# Side-chain swaps in a nanobody designed against an Nmd3 N-terminal domain-containing protein

The target was an Nmd3 N-terminal domain-containing protein from an unclassified member of candidate division NC10, and the sequence used may represent a single domain. The site consisted mainly of β-strands and adjoining loops, with hydrophobic and aromatic side chains set among charged ones.

Target sequence: MLPAKARFVRRDKALPSTSPLPDPKPSRDPAICSTCQAVWRKGNWSVDPAIRREVMRWNTPTPAICPACRSTKEGTPTGILYLMGSFLEKNRGEILNLLRNAERAAAAKNPMERIIRIEEDSRYPLVVETTSEKLARRLGRAVSKACGGTLDIRFSREDKLVRVYWRRDAAGRAA

Starting nanobody (VHH, 113 residues): QVQLQESGGGLVQAGGSLRLSCAASGNIFSDNIMGWYRQAPGKEREFVAAINPFGSPDYADSVKGRFTISRDNAKNTVYLQMNSLKPEDTAVYYCASNVRYYWGQGTQVTVSS

Co-folded model of the target and the binder:
Amino acid sequence: MLPAKARFVRRDKALPSTSPLPDPKPSRDPAICSTCQAVWRKGNWSVDPAIRREVMRWNTPTPAICPACRSTKEGTPTGILYLMGSFLEKNRGEILNLLRNAERAAAAKNPMERIIRIEEDSRYPLVVETTSEKLARRLGRAVSKACGGTLDIRFSREDKLVRVYWRRDAAGRAA
Amino acid sequence: QVQLQESGGGLVQAGGSLRLSCAASGNIFSDNIMGWYRQAPGKEREFVAAINPFGSPDYADSVKGRFTISRDNAKNTVYLQMNSLKPEDTAVYYCASNVRYYWGQGTQVTVSS
């Protein structure tokens, strides 16, 4: 286990990647993600069990890695949510639950929308990386709606990266 | 290549002041929350202060009113002005970017009674 605050120096290309290569498509249809078992068929990824059963029954799907699992493994977010404020410290568990519930709802509509990384120990400020710009916005809005506070959104066209900044202090100040 | 470099630590008497600086590369600094953390001997690293790109700061309760975090976005530099220093502020102070957990090497602050 790394020390909680081990020193790292990243020498890789800039944190925000420029536009990734075209969304990686499996070389064959159908395919199945070896990590999460999402199925590629007819130009779409799906986690629907009925579709997976049909593919497995009638085909021999080629192993692949879906875009969400690849982004997770490579650490290449397109959305980042930053959470600050003393309200976070007093309500971390509730906020983490809100984030997971919002992720689950988003993933039901598009299974490639996922949280890549979320700091779950006592680290502060809290940073949440996502596979999708839309998911980062959704997460920030869900926390703001449930918990108040302020929400700021910044989009970088060069990086195709959305940064969402949420803040609330618990000491009776909403702003 | 060094991406975060702290400076400005030293020995100071209780009640004194120090100003820490942290120069960062633009890809670590720009649009990120920058912060200061500290670690005293035998203790876990703890949060001291953070500042978002819009200039909104946050502080640990133990330093509120005594420390001020600020940033100069043109110079990719974050500062920590530490006033009314106490012996319990003695620690190695680390600058950090909250994306990808980049940390500096740390600068020692020692406050003598």
């Amino acid at each position: 286990m790394l020390p909680a605050k081990a020193r790292f120096v990243r020498r890789d290309k800039a944190l925000p990647s420029t536009s990734p290569l075209p969304d990686p498509k499996p070389s064959r249809d159908p395919a199945i993600c070896s990590t999460c078992q999402a199925v590629w068929r007819k130009g779409n990824w799906s986690v629907d069990p009925a579709i997976r059963r049909e593919v497995m029954r009638w085909n021999t799907p080629t192993p692949a890695i879906c875009p969400a699992c690849r982004s997770t493994k490579e650490g290449t977010p397109t959305g980042i949510l930053y959470l600050m404020g003393s309200f976070l410290e007093k309500n971390r568990g509730e906020i983490l639950n809100l984030l997971r519930n919002a992720e689950r709802a988003a993933a039901a509509k598009n299974p490639m929308e996922r949280i890549i990384r979320i700091e779950e120990d006592s680290r502060y400020p809290l940073v949440v990386e996502t596979t999708s710009e839309k998911l980062a916005r959704r997460l920030g809005r869900a926390v703001s709606k449930a918990c108040g506070g302020t929400l700021d959104i910044r989009f970088s066209r060069e990086d195709k990266l959305v940064r969402v900044y949420w803040r609330r202090d618990a000491a009776g100040r909403a702003a | 290549q060094v991406q975060l470099q702290e400076s400005g630590g030293g020995l100071v008497q209780a009640g004194g002041s120090l100003r820490l600086s942290c120069a960062a590369s633009g890809n670590i600094f720009s649009d990120n929350i920058m912060g200061w953390y500290r670690q005293a001997p035998g203790k876990e690293r703890e949060f001291v202060a953070a500042i978002n790109p819009f200039g909104s700061p946050d502080y640990a309760d133990s330093v509120k009113g005594r420390f001020t975090i600020s940033r100069d976005n043109a110079k990719n530099t974050v500062y920590l002005q530490m006033n009314s220093l106490k012996p319990e502020d003695t620690a190695v102070y680390y600058c950090a970017s909250n994306v990808r957990y980049y940390w500096g090497q740390g600068t020692q602050v020692t406050v003598s009674s």

All structures and effects on binding were computed rather than measured. Residues were numbered sequentially along each chain, without an antibody numbering scheme.

In the starting model, CDR1 of the binder placed D31 in salt bridges with target R154 and R163, and I33 against target Y82, M84 and P125. In CDR2, F54 lay against target D152, R154 and Y165, while D58 engaged target Y124 and R167. Framework residues Y37 and F47 also met target Y124, and CDR3 contributed N98 and Y101. Each mutant was built on the running best, initially this design, and compared with it.

## N98->I

With N98->I, the mutant was predicted to outperform the starting design as a binder. This CDR3 asparagine had rested against target P125, and isoleucine kept that contact while also reaching V127. A branched hydrocarbon plausibly suited these two nonpolar residues better than an amide did.

The pose also shifted, so the benefit may not have been purely local. Binder D31 and S56 gained hydrogen bonds to target S156 and R167, respectively, while binder I33 left target P125 and binder Y101 lost its hydrogen bond to target E119. The swap was carried forward.

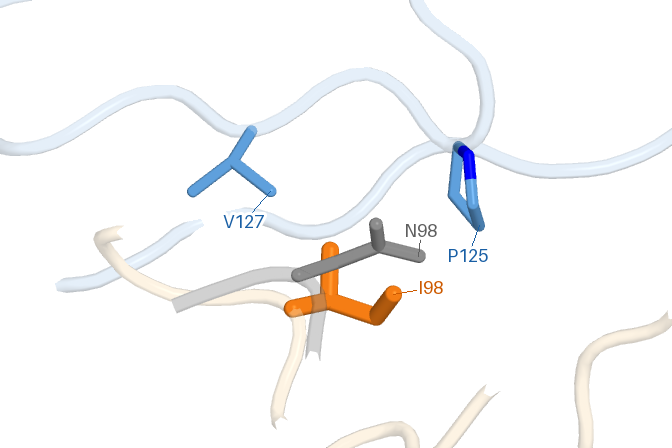
N98->I beside target P125 and V127, with the old side chain in gray, the new one in orange and target residues in blue. In every panel, a dashed line is a polar contact in that particular model; the text goes by what most predictions agree on, which may be fewer bonds.

## I33->L

Introducing I33->L left the predicted affinity essentially unchanged. In CDR1, isoleucine had touched target Y82 and M84, and leucine added P125 and Y165 in a shifted pose. Gains elsewhere came with losses, including the hydrogen bond from binder N32 to target Y82 and the contact of binder A50 with target P125. These changes may have offset one another, and I33 was retained.

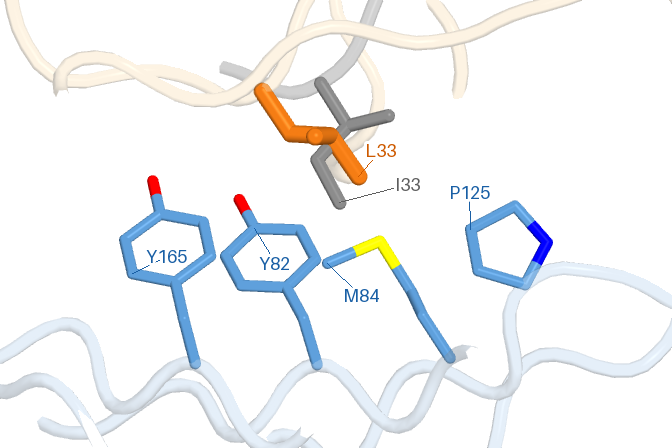
I33->L with target Y82, M84, P125 and Y165.

## I33->M

Relative to the running best, I33->M was predicted to be detrimental to binding. Methionine reached the same target residues as leucine, and the pose again shifted at the expense of the binder's N32 and A50 contacts. Here, binder S56 also lost its hydrogen bond to target R167. That loss, or the cost of ordering a more flexible side chain, may have mattered, since the contacts at position 33 did not distinguish the two mutants. The swap was discarded.

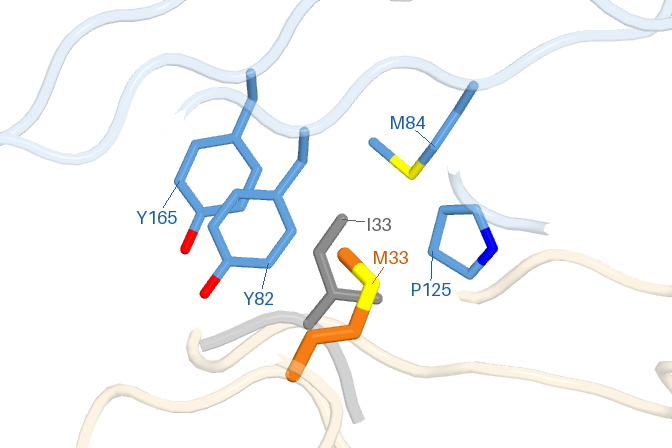
I33->M with target Y82, M84, P125 and Y165.

## D58->L

Against the D58->L mutant, the running best was predicted to remain by far the better binder. The CDR2 aspartate had packed against and hydrogen-bonded to target Y124 and formed a salt bridge with R167, despite the nearby negative charge of D169. Leucine could supply neither polar interaction. The nanobody adopted a different pose, with L58 against target T60 and T62, suggesting that the aspartate helped to set its orientation. D58 was kept.

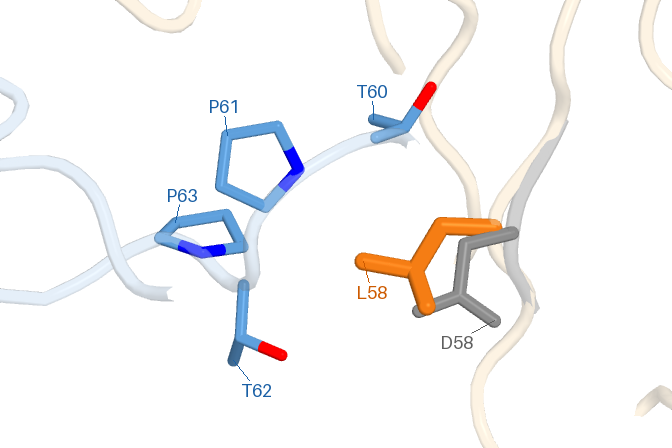
D58->L, with the old binder laid onto the new pose, near target T60, P61, T62 and P63.

## N52->I/S56->N/R100->L

Introducing N52->I/S56->N/R100->L greatly decreased the predicted affinity. In the running best, CDR2 residue N52 had only grazed target M84, and S56 had hydrogen-bonded to target R167. R100, in CDR3, had formed a salt bridge with target E129 while lying against the similarly charged R117.

The mutant could not be placed reliably on the target, so its contacts were unknown. Removing the charge that paired with E129 was one plausible cause, but the three swaps were not separated. None was kept.

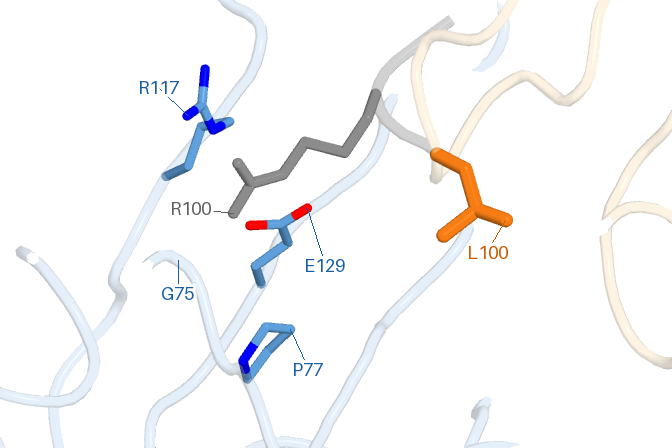
R100->L in the triple mutant, laid onto the earlier design's pose, with target G75, P77, R117 and E129.

## Y101->H

Y101->H was expected to be highly detrimental to binding compared with the running best. The CDR3 tyrosine had leaned on target R123 and hydrogen-bonded to the backbone of P125. With histidine, no dependable pose emerged. The shorter side chain may have failed to preserve that arrangement in this version of the loop, although no new contacts were available to confirm it. The mutant was set aside.

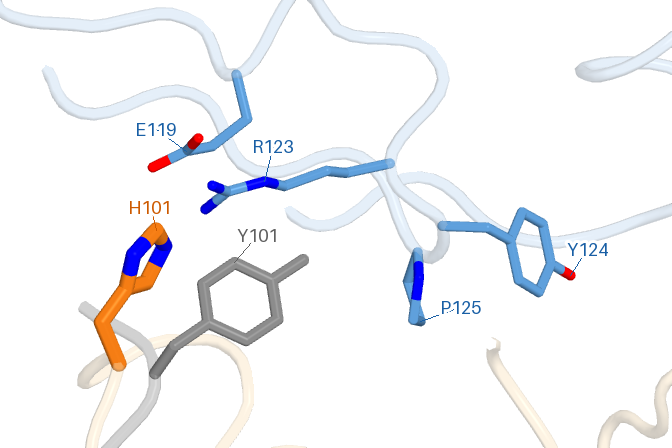
Y101->H, laid onto the earlier design's pose, with target E119, R123, Y124 and P125.

## D58->S

The running best was predicted to bind far better than the D58->S mutant, whose position on the target was uncertain. Serine could still form hydrogen bonds, but it lacked the charge and reach with which aspartate had engaged target R167 and Y124. Polarity alone therefore appeared insufficient, and the swap was dropped.

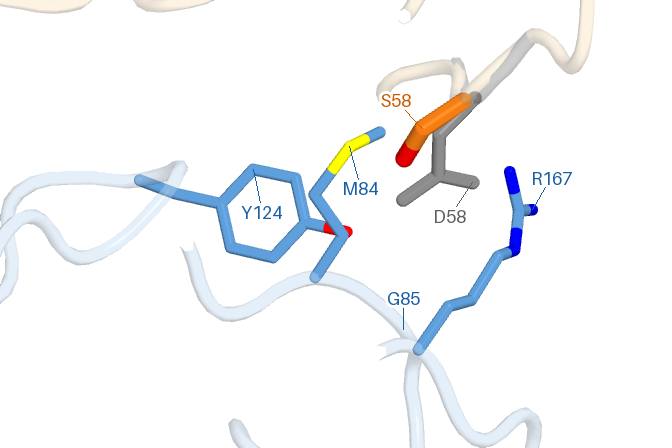
D58->S, laid onto the earlier design's pose, with target M84, G85, Y124 and R167.

## R100->H

Introducing R100->H sharply lowered the computed affinity and left the binding mode unresolved. Histidine, shorter than arginine and mostly uncharged at neutral pH, was probably a poor substitute in the salt bridge to target E129 and in the packing against E129 and R117. R100 was retained.

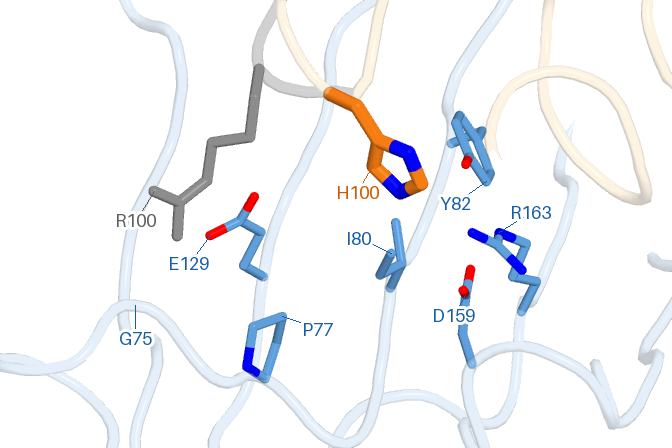
R100->H, laid onto the earlier design's pose, with target residues including P77, I80, Y82 and E129.

## P53->G/F54->W/R100->L

Relative to the running best, P53->G/F54->W/R100->L was predicted to be strongly detrimental to binding. Binder P53 and F54 had both rested on target Y165, with F54 also covering D152 and R154. The mutant yielded no trustworthy pose. Glycine may have loosened CDR2, tryptophan may have crowded it, and leucine could not replace the salt bridge from binder R100 to target E129. The loss could not be assigned to any one swap, and all were discarded.

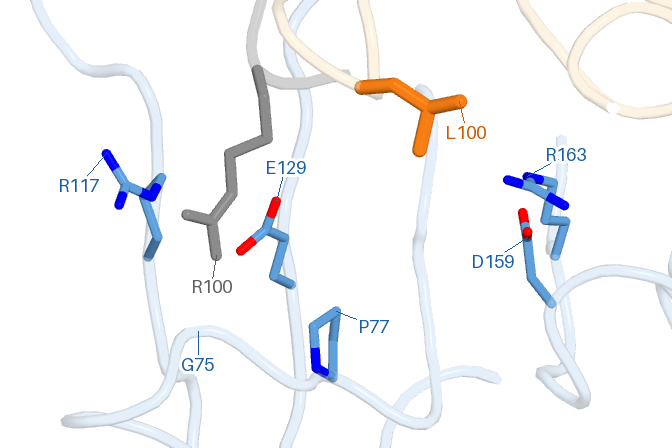
R100->L in this triple mutant, laid onto the earlier design's pose, with target residues including R117, E129, D159 and R163.

## R100->K

With R100->K as the alternative, the running best was expected to remain much the stronger binder. Lysine preserved the positive charge that had faced target E129, yet the complex could not be modelled with confidence. Together with the histidine and leucine-containing mutants, this suggested that the length or flat guanidinium group of arginine mattered beyond its charge. The swap was not adopted.

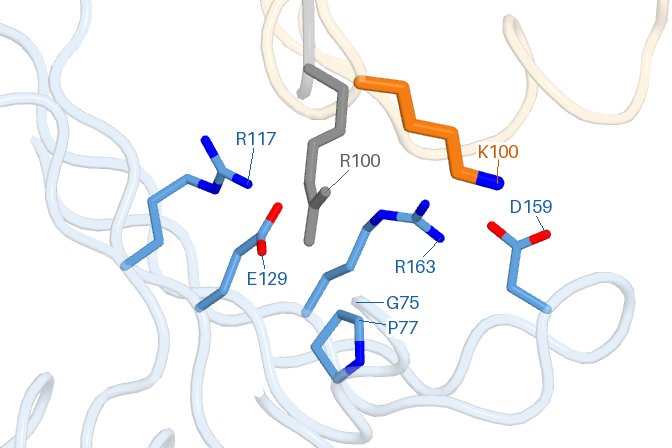
R100->K, laid onto the earlier design's pose, with target residues including G75, P77, R117 and E129.

## D58->E

Introducing D58->E caused a large drop in predicted affinity, and no reliable pose was found. Glutamate retained the carboxylate but carried it one methylene farther out, which may have spoiled the fit with target Y124 and R167. Taken with leucine and serine, the result implied that the position favored both the charge and the length of aspartate, which stayed in place.

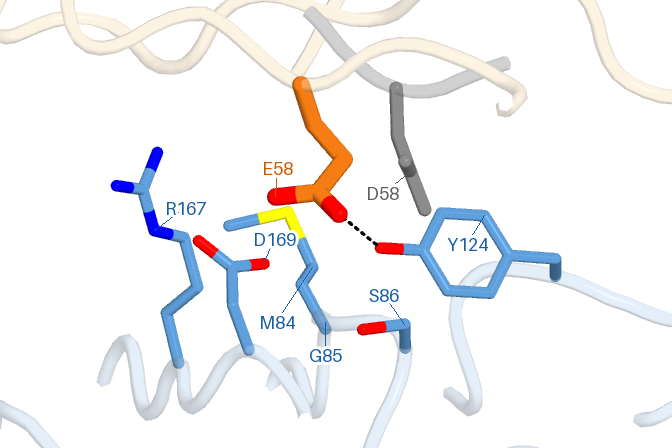
D58->E with target M84, G85, S86, Y124, R167 and D169.

## V99->W

V99->W was predicted to be highly beneficial for binding relative to the running best. The CDR3 valine had contacted target I80 and Y82. Tryptophan kept both, extended to P77, E129 and L161, and formed a hydrogen bond with E129. The indole probably suited this patch because it could cover a broad nonpolar surface while offering its NH to the neighboring acid.

Elsewhere, binder R100 gained a hydrogen bond to the backbone of target G75 and stopped packing against E129, and binder I33 lost contact with target M84. The mutant, carrying N98->I/V99->W, became the running best.

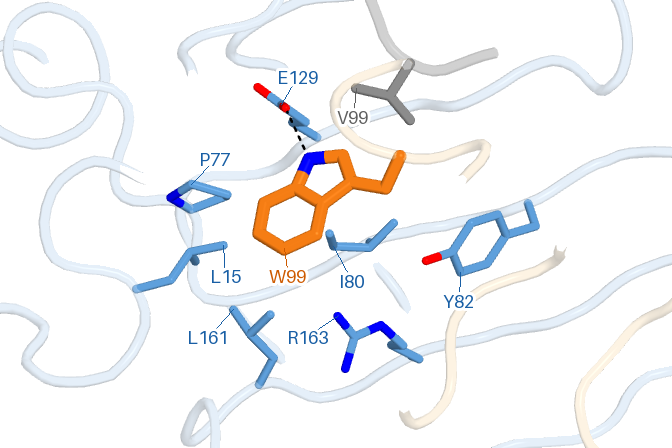
V99->W with target residues including P77, I80, Y82, E129 and L161.

## D31->N/I98->T/Y101->R

With D31->N/I98->T/Y101->R, the mutant was predicted to outperform the running best as a binder. In a shifted pose, binder N31 replaced the aspartate's salt bridge to target R154 with a hydrogen bond and lost contact with S156. It kept the packing against target R163 and the backbone hydrogen bond to Y165, and added another to Y82. Binder I98 had by then touched only target P125, whereas threonine, also β-branched, met both P125 and V127. Binder R101 gave up the tyrosine's contacts and sat near the like charge of target R123.

Binder I33 regained target M84 and binder S56 settled against target R167, while binder N32 and R100 lost hydrogen bonds. The contacts did not clearly explain the improvement, and an unfavorable swap could have been masked by the others. All three were carried forward.

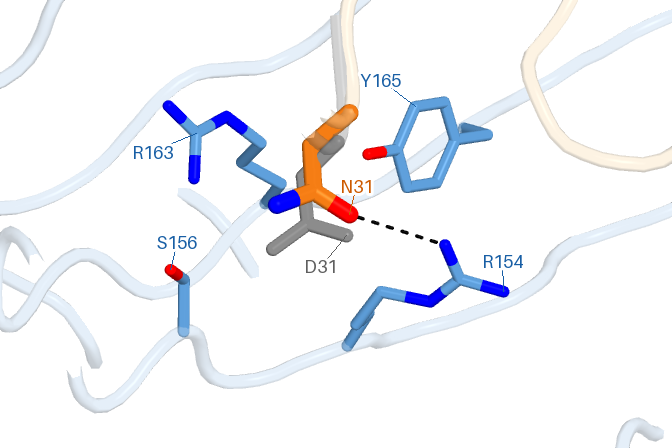
D31->N with target R154, S156, R163 and Y165.

## F54->V

Introducing F54->V greatly reduced the modelled affinity. The phenyl ring had spanned target D152, R154 and Y165, whereas valine made only marginal contact with R154. The pose shifted, and binder N52 and S56 lost their packing against target M84 and R167, respectively. A broad, flat side chain thus appeared to help seat CDR2 as a whole. F54 was retained.

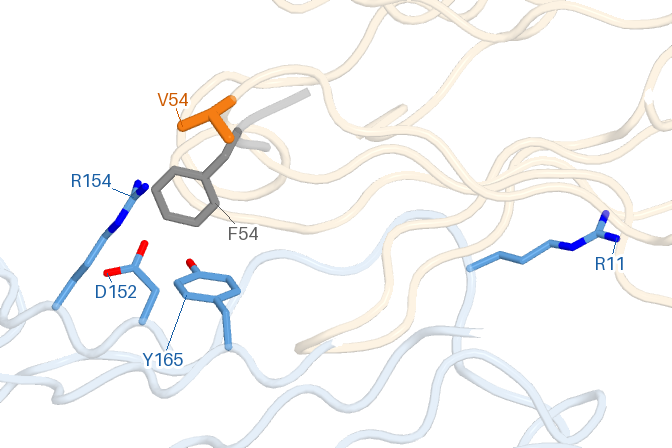
F54->V with target R11, D152, R154 and Y165.

## S56->Q

Compared with the running best, S56->Q was predicted to be roughly neutral for binding. Serine and glutamine both lay against target R167, so the longer side chain found no new partner. Binder R100 recovered its hydrogen bond to the backbone of target G75 without evident benefit. The swap was not kept.

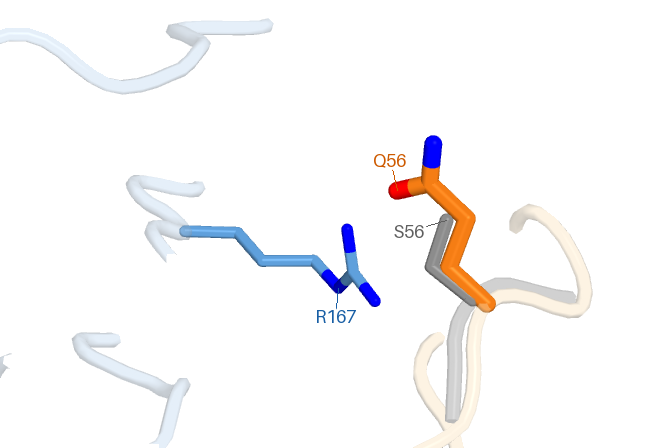
S56->Q with target R167.

## Final design

The overall best design carried D31->N/N98->T/V99->W/Y101->R relative to the start. It was predicted to bind far better than the starting nanobody, and its interface was modelled with confidence.

Final sequence: QVQLQESGGGLVQAGGSLRLSCAASGNIFSNNIMGWYRQAPGKEREFVAAINPFGSPDYADSVKGRFTISRDNAKNTVYLQMNSLKPEDTAVYYCASTWRRYWGQGTQVTVSS

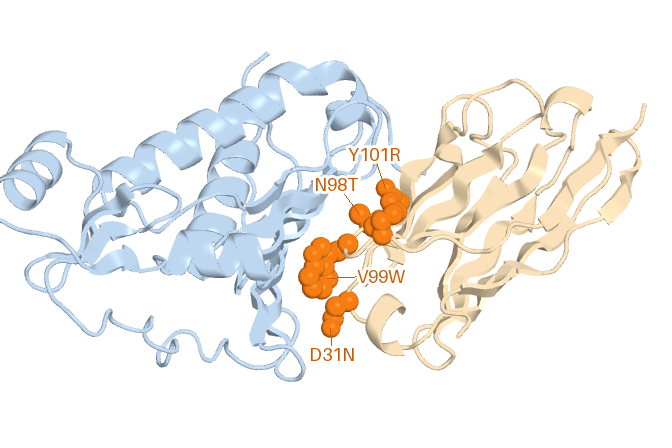
The whole final complex, with the target in pale blue, the binder in pale orange and side chains that differ from the start as orange spheres.

## What the predictions favored

In CDR3, the predictions favored a large aromatic side chain with a hydrogen-bond donor at position 99, where tryptophan covered target I80, Y82, V127 and L161 and bonded to E129. Beside it, a β-branched residue at position 98 suited target P125 and V127. Binder N31, T98 and R101 were supported only as a set. In CDR1, isoleucine or leucine at position 33 served about equally against target Y82 and M84, while methionine did worse.

In CDR2, the predictions favored an aromatic ring at position 54, against target D152, R154 and Y165, and specifically aspartate at position 58. The hydrogen bond and packing of D58 with target Y124 persisted in the final model, alongside the contacts of binder Y37 and F47, although its salt bridge to target R167 did not. Binder position 56 accepted either serine or glutamine.

The binder changes to avoid were shrinking F54 to valine, placing histidine at position 101, and replacing D58 or R100, even with residues of the same charge. The preference for R100 was seen before its CDR3 neighbors at 99 and 101 changed, and it was not among the final contacts. Overall, the predictions favored broad aromatic packing from CDR2 and CDR3, supported by polar side chains of the appropriate length and shape.